The target was a NUDIX domain-containing protein from an Anaerolineae bacterium.

Target sequence: MMLGKFIVNVEGAITHEGRYLLGVRGKGETHEAGVLSLIGGKVEPDDISEGILEATLWRELKEEISLEVGSMVYVESHSFAVDPEKPVVDVVFLCQYIGGEPSITDPNEVEALYWMTAKAIQDDPHIPSWTRNSVAKAEQVRLRLGW

Starting nanobody (VHH) sequence: DVQLVESGGGLVQAGGSLRVSCAASGRSISNYDVGWFRQAPGKEREFVAAITGRDGSTYYADSVKGRFTISRDSAKNTVYLQMNSLKPEDTAVYYCAAREVVVRTGKFYPLYFPYWGQGTQVTVSS

The two are predicted to dock like this:
């Protein structure tokens, strides 16, 4: 019998000038294609290092959308299981955008990127509640930090 | 933030034409997608037409294709919707909406517009 295993997912609430970067999930995503969400990725089984959550997020942002971030600050974690056999721990970081010209490497994963205020995100019923909630919490952290 | 003000609505006879305008302030609309949406009484708001930031690609709902034309005048920071061959079912409040696009790779999504004007009434009589 196998021990219980979790997928570890990390997401960036990437902020710039009081706005957050959201991406439209591409058709190649098996879950919620066309949905606006935070950019992120999974910790890979072969990734063994200290600071693996931050390192994974930094790599995903650079590789997927050519974006550079500076400080990463923990916002929240939560768990869920769309597939009951593949439970997920999801960790959200507030990230300061510092550079890079955003682009999309694989349109099957991300089809568009938008800058949106926290209020615009909260007020849009087409954005999933978990994304709206994560950004709301990230916004509280951002204001406290003076970013 | 961008602010949007619609104008040009009114009463027009079926078969007639009308042009509505969306004047933007606060930011240049050349980097924004600008869309027109409409809402008839008791119905959901629906997409009508859009013009994308930077490249100026245009998109139309099937119900207006061939009859409506969206255009942009960057010097006036204004987007226009020319509505020809109007029908009573075109009667609605027409809203202008905008979003700031970072990058897009293909499919146009008529969702996720954070900035909206107040709307302008278009009434088509039979």
């Amino acid at each position: 019998m196998m021990l219980g295993k979790f997928i570890v997912n990390v997401e960036g609430a990437i902020t710039h000038e009081g706005r957050y970067l959201l991406g439209v999930r591409g058709k190649g995503e098996t879950h919620e294609a066309g949905v606006l969400s935070l950019i992120g990725g999974k910790v890979e089984p072969d990734d063994i290092s200290e600071g693996i959550l931050e390192a994974t997020l930094w790599r995903e942002l650079k590789e997927e959308i050519s974006l550079e971030v500076g400080s990463m600050v923990y916002v929240e974690s939560h768990s869920f299981a769309v597939d009951p056999e593949k439970p997920v721990v999801d960790v959200v970081f507030l990230c300061q955008y510092i550079g890079g010209e955003p682009s999309i490497t694989d349109p099957n994963e991300v089809e568009a990127l938008y800058w949106m205020t926290a209020k615009a995100i909260q007020d849009d019923p087409h954005i999933p509640s978990w994304t709206r909630n994560s950004v709301a919490k990230a916004e509280q952290v951002r204001l406290r930090l003076g970013w | 933030d961008v602010q949007l003000v619609e104008s040009g609505g009114g009463l027009v006879q079926a078969g007639g034409s009308l042009r509505v305008s969306c004047a933007a302030s606060g930011r240049s609309i050349s980097n924004y997608d600008v869309g027109w949406f409409r809402q008839a009484p008791g119905k959901e708001r629906e997409f009508v037409a859009a013009i994308t930031g930077r490249d100026g690609s245009t998109y139309y709902a099937d119900s207006v294709k061939g009859r409506f034309t969206i255009s942009r005048d960057s010097a006036k920071n204004t987007v226009y919707l020319q509505m020809n061959s109007l029908k009573p079912e075109d009667t609605a409040v027409y809203y202008c909406a905008a979003r700031e696009v970072v990058v897009r790779t293909g499919k146009f999504y008529p969702l996720y517009f954070p900035y909206w004007g107040q709307g302008t009434q278009v009434t088509v009589s039979s």

All structures and mutational effects described here were computed, and none was measured experimentally.

With P114G introduced into CDR3, the predicted affinity of the binder rose sharply, and this mutant became the running best. The proline had rested against A120 in a target helix, whereas the glycine hardly reached it. The contacts did not explain the gain, although removing the proline ring may have relieved a backbone constraint.

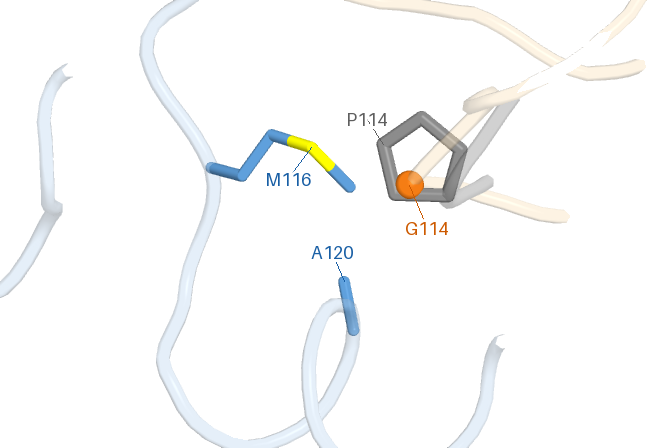
P114G near target M116 and A120, with the old side chain in gray, the new residue in orange and target residues in blue. Dashes in these pictures mark polar contacts in a single prediction; the text goes by what most predictions agree on, which may be fewer bonds.

The CDR3 mutation E100W was predicted to be highly detrimental. The glutamate had formed a salt bridge with target R19 and lain against target W115, sharing a backbone hydrogen bond with it. The mutant could not be placed reliably on the target, possibly because of the lost charge, the added bulk or both.

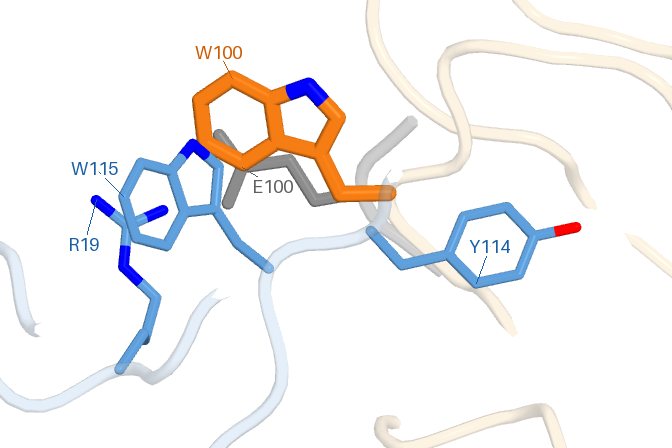
E100W overlaid on the earlier pose, with target R19, Y114 and W115.

The Y112L mutant was expected to bind far more weakly than the running best. This CDR3 tyrosine had hydrogen-bonded to the backbone of target G34 and L36 while nestling among target L36, Y114, H126 and I127. Leucine offered neither a hydroxyl nor an aromatic ring, which may be why no dependable binding mode emerged.

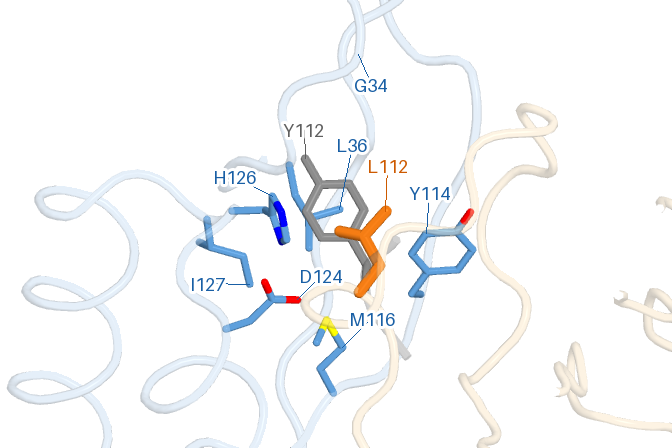
Y112L overlaid on the earlier pose, with target G34, L36, Y114, H126 and I127.

Against the target, the E100G form was predicted to perform far worse than the running best. Its position in the complex was uncertain. Because glycine fared poorly without adding any bulk, the likeliest cause shared with E100W was loss of the carboxylate that paired with target R19.

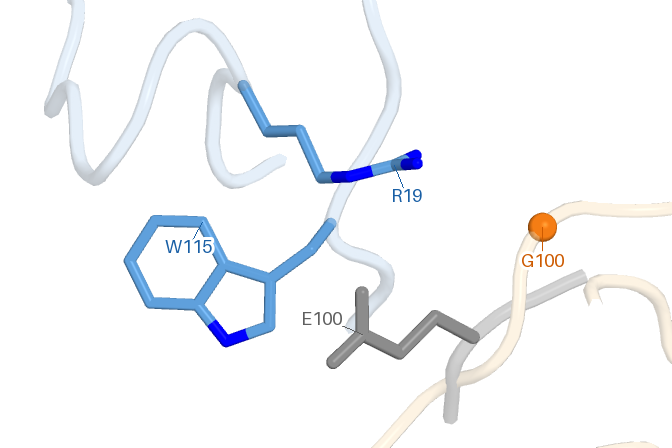
E100G beside target R19 and W115.

With R99D, Y112V and Y115V introduced together into CDR3, the computed affinity fell steeply. Binder R99 had hydrogen-bonded to target Y114, binder Y112 had bridged target L36 and H126, and binder Y115 had leaned on target T117. No reliable complex was obtained. Losing binder Y112 may have sufficed, given Y112L, but the three effects were not separated.

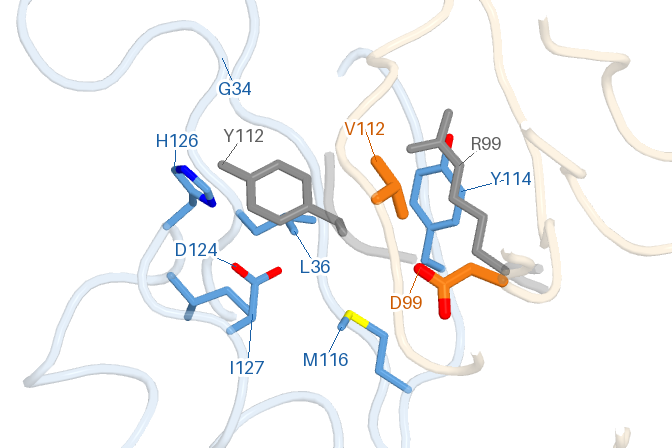
Y112V and R99D with target G34, L36, Y114, H126 and I127.

The CDR1 mutation R27P was predicted to be essentially inconsequential and was not retained. The arginine had formed a salt bridge with target E17 but also sat near the positive charge of target R19. Proline made no persistent contact, while binder Y112 gained one with target V24. The attraction and repulsion removed with the arginine may have roughly cancelled.

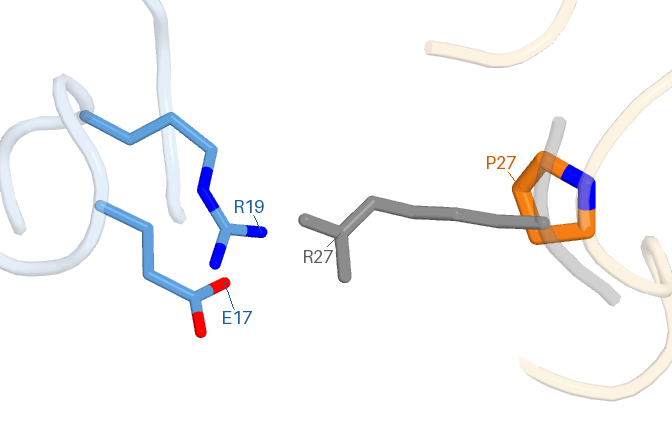
R27P beside target E17 and R19.

The mutant combining Y109F, Y112H and G114K in CDR3 was expected to bind much more weakly than the running best. Binder Y109 had touched target V24 and G34 and hydrogen-bonded to target E111, a bond that a phenylalanine side chain cannot make. Histidine shortened the reach of binder position 112, and lysine added length and charge near target A120. The binding mode was unresolved, and no single mutation could be blamed.

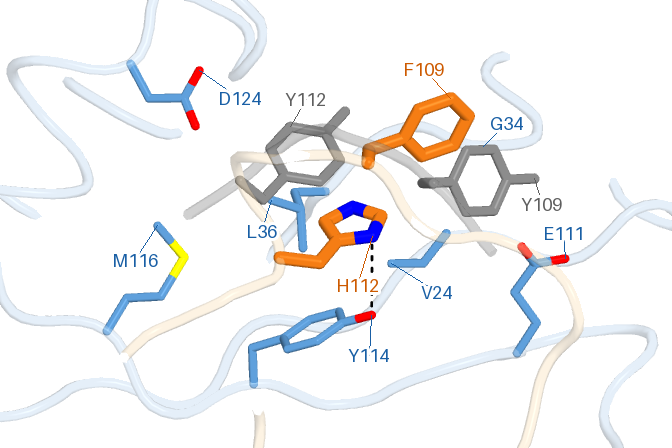
Y112H and Y109F with target V24, G34, L36, E111 and Y114.

The T105W form performed worse than the running best in the predictions. Like the threonine at this CDR3 position, tryptophan contacted target loop residues I104 and P107 and made a backbone hydrogen bond with target E111. Binder Y112 gained contact with target V24, but binder G106 lost its own backbone bond to target E111. The large ring may have displaced the neighbouring main chain.

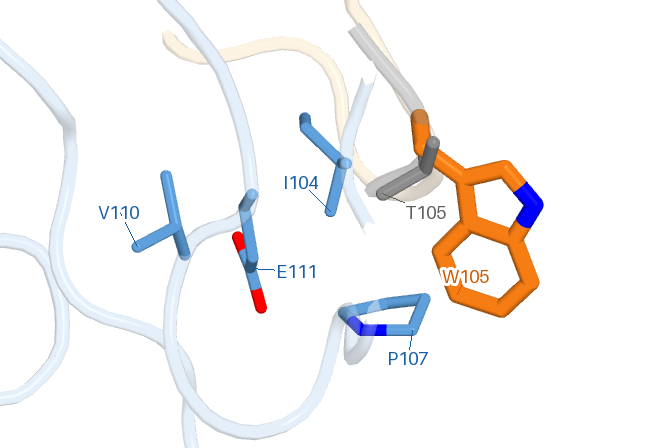
T105W among target I104, P107, V110 and E111.

With K107P introduced into CDR3, the modelled affinity dropped sharply. The lysine had only grazed target E111, so its contacts did not explain why the mutant lacked a well-defined placement. Proline restricts the backbone and has no amide hydrogen, and it may have distorted the loop next to the backbone bonds made by binder T105 and G106.

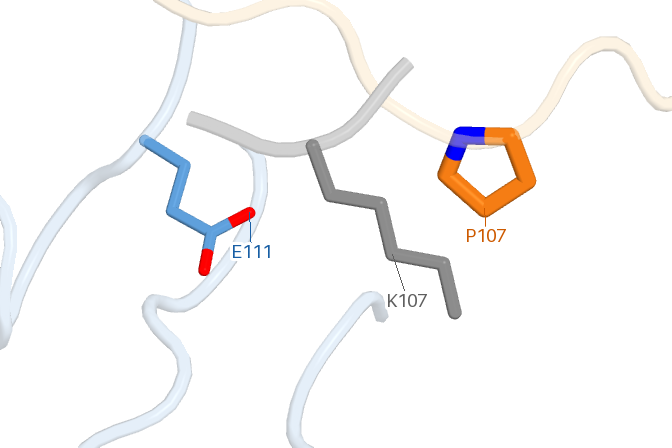
K107P overlaid on the earlier pose, with target E111.

T105V was predicted to be beneficial and joined P114G in the running best. Valine preserved the contacts with target I104 and P107 and the backbone bond to target E111, against which it now also packed. Exchanging a hydroxyl for a methyl group left the branched shape intact. Together with T105W, this suggested that the site preferred a compact nonpolar side chain.

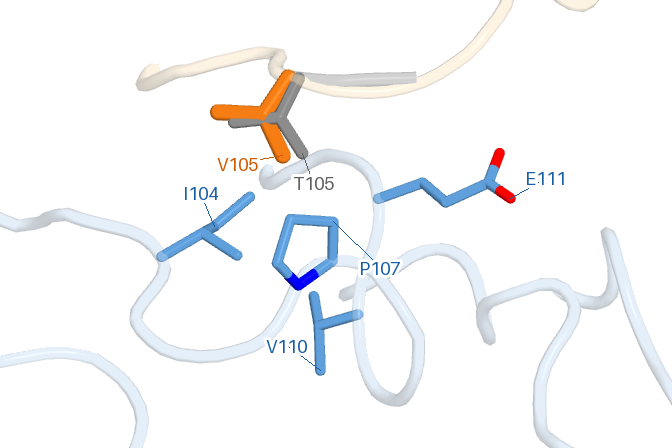
T105V among target I104, P107, V110 and E111.

The Y109R mutant was expected to show far weaker binding than the running best. The tyrosine had lain against target V24, G34 and E111 and hydrogen-bonded to that glutamate. Although arginine could in principle pair with the same residue, no trustworthy complex resulted. In this background, a positive charge apparently could not make up for the ring.

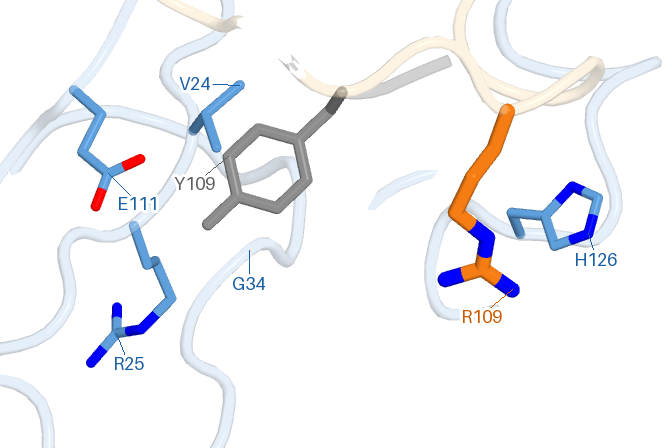
Y109R overlaid on the earlier pose, with target V24, R25, G34, E111 and H126.

The form carrying Y32L in CDR1 with V101Y and G106V in CDR3 was computed to perform far worse than the running best. Binder Y32 had only brushed target R19, binder V101 had rested on target Y114, and binder G106 had bonded to the backbone of target E111. The mutant had no clear placement. Crowding at binder position 101 or backbone strain at 106 was plausible, but neither mutation was tested alone.

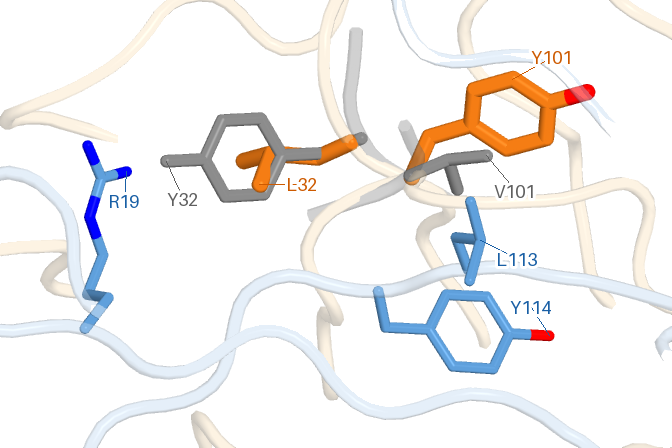
V101Y and Y32L overlaid on the earlier pose, with target R19, L113 and Y114.

With R99V, Y109R and G114D introduced together, the predicted affinity rose, and all three were carried forward alongside T105V. Binder V99 still touched target Y114 but lacked the arginine's hydrogen bond, and binder D33 in CDR1 gained one to that tyrosine. Binder R109 gave up target V24, stayed against target G34 and formed a salt bridge with target E111. Where glycine had offered almost no contact, binder D114 met target M116, T117 and A120 and hydrogen-bonded to both the backbone and side chain of T117. Since Y109R alone had been highly detrimental, its effect evidently depended on its partners, though the gain could not be assigned to any one mutation.

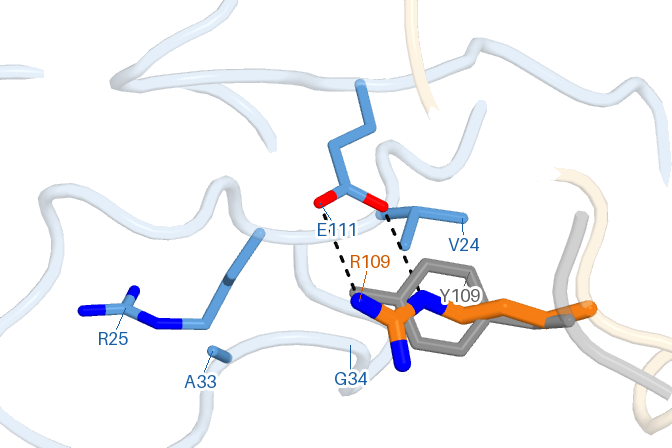
Y109R with target V24, R25, A33, G34 and E111.

The combination of Y32W, R104P and D114E was predicted to be strongly detrimental. In the running best, binder Y32 hydrogen-bonded to target R19, while binder R104 in CDR3 touched target A112 and hydrogen-bonded to target Y114. The mutant gave no dependable structure of the complex. Proline may have disturbed the backbone pairing on either side of it, and glutamate may have been too long for the bonds to target T117, but the causes remained entangled.

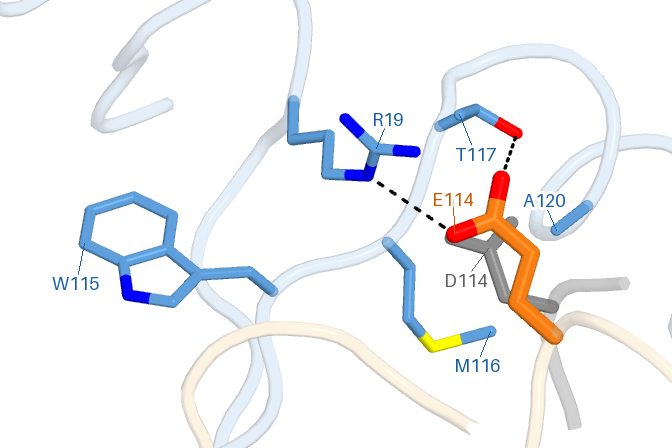
D114E with target R19, W115, M116, T117 and A120.

The mutant bearing R27S, Y32W and Y112W was expected to bind far less well than the running best. It could not be positioned with any certainty. Binder R27 had earlier seemed dispensable, which pointed tentatively to the tyrosines. Tryptophan is larger and lacks their hydroxyl, so it may have disrupted the bond from binder Y32 to target R19, that from binder Y112 to the target G34 backbone, or both.

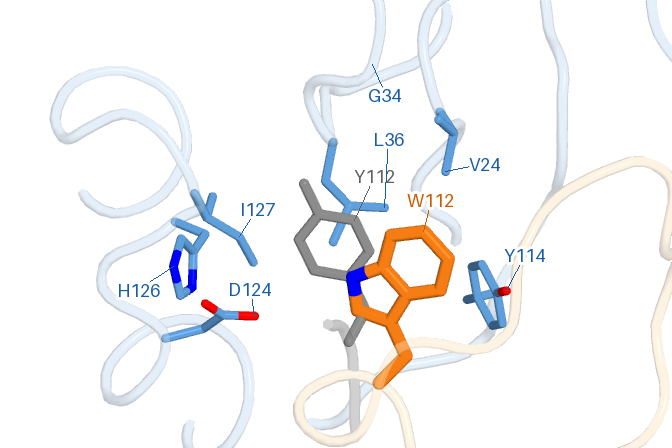
Y112W with target V24, G34, L36, Y114, H126 and I127.

Against the target, the form with V103W, R109Y and Y115W in CDR3 was modelled as performing far worse than the running best. Binder W103 kept the valine's contacts with target S103, I104 and L113, and binder W115 remained against target T117. Binder Y109 regained target V24 and replaced the salt bridge to target E111 with a hydrogen bond. Elsewhere, binder Y112 gained target D124, but binder R104 lost target A112, binder V105 lost target I104, and binder G106 lost its backbone bond to target E111. Added bulk may have lifted this stretch of the loop, although no mutation was isolated.

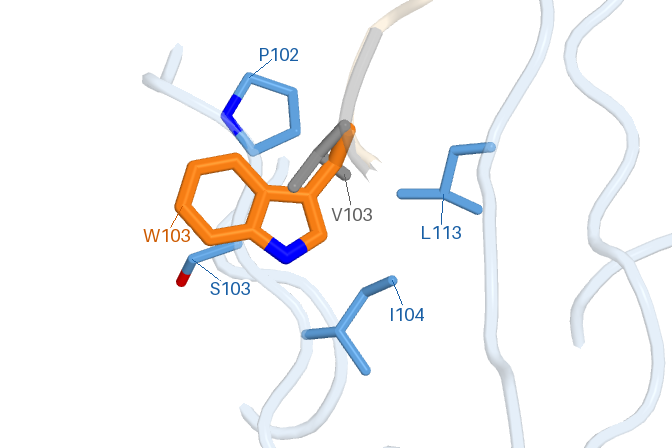
V103W beside target P102, S103, I104 and L113.

With R27H introduced, the predicted affinity held roughly steady, and the running best was unchanged. Histidine made no lasting target contact, so both the salt bridge to target E17 and the like-charge approach to target R19 disappeared. As with R27P, this suggested little net contribution from the arginine.

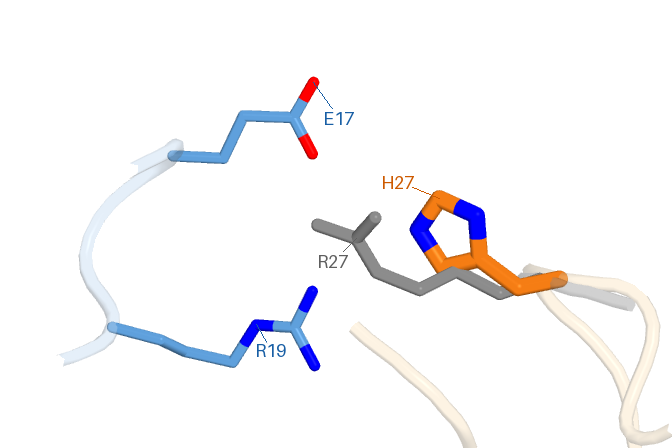
R27H beside target E17 and R19.

The best design overall carried R99V, T105V, Y109R and P114D, the last reached by way of glycine. It was predicted to bind far better than the starting nanobody, and its interface was modelled with confidence.

Final sequence: DVQLVESGGGLVQAGGSLRVSCAASGRSISNYDVGWFRQAPGKEREFVAAITGRDGSTYYADSVKGRFTISRDSAKNTVYLQMNSLKPEDTAVYYCAAVEVVVRVGKFRPLYFDYWGQGTQVTVSS

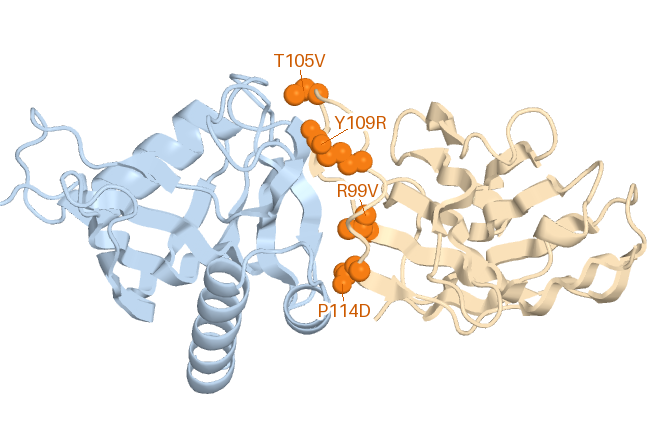
The final complex, with the target in pale blue, the binder in pale orange and side chains that differ from the start as orange spheres.

Overall, the predictions favored a CDR3 running along target residues 111 to 115, held by backbone hydrogen bonds from binder E100, V102, V103, V105 and G106. The preferred side chains were glutamate at binder position 100, paired with target R19, and tyrosine at 112, reaching the target G34 backbone from among target L36, H126 and I127. Compact valines at binder positions 101 to 103 and 105 supplied nonpolar contact, although V102 was never varied. Binder V99, R109 and D114 were favored as a set, with the arginine facing target E111 and the aspartate bonding to target T117. In CDR1, Y32 and D33 added hydrogen bonds, while position 27 tolerated change.

The predictions disfavored replacing binder E100 or Y112, placing tryptophan at 105, having proline at 107 or 114, and introducing R109 without its partners. Larger residues at binder positions 101, 103 and 106 and proline at 104 also appeared unfavorable, though only on the evidence of combined mutations.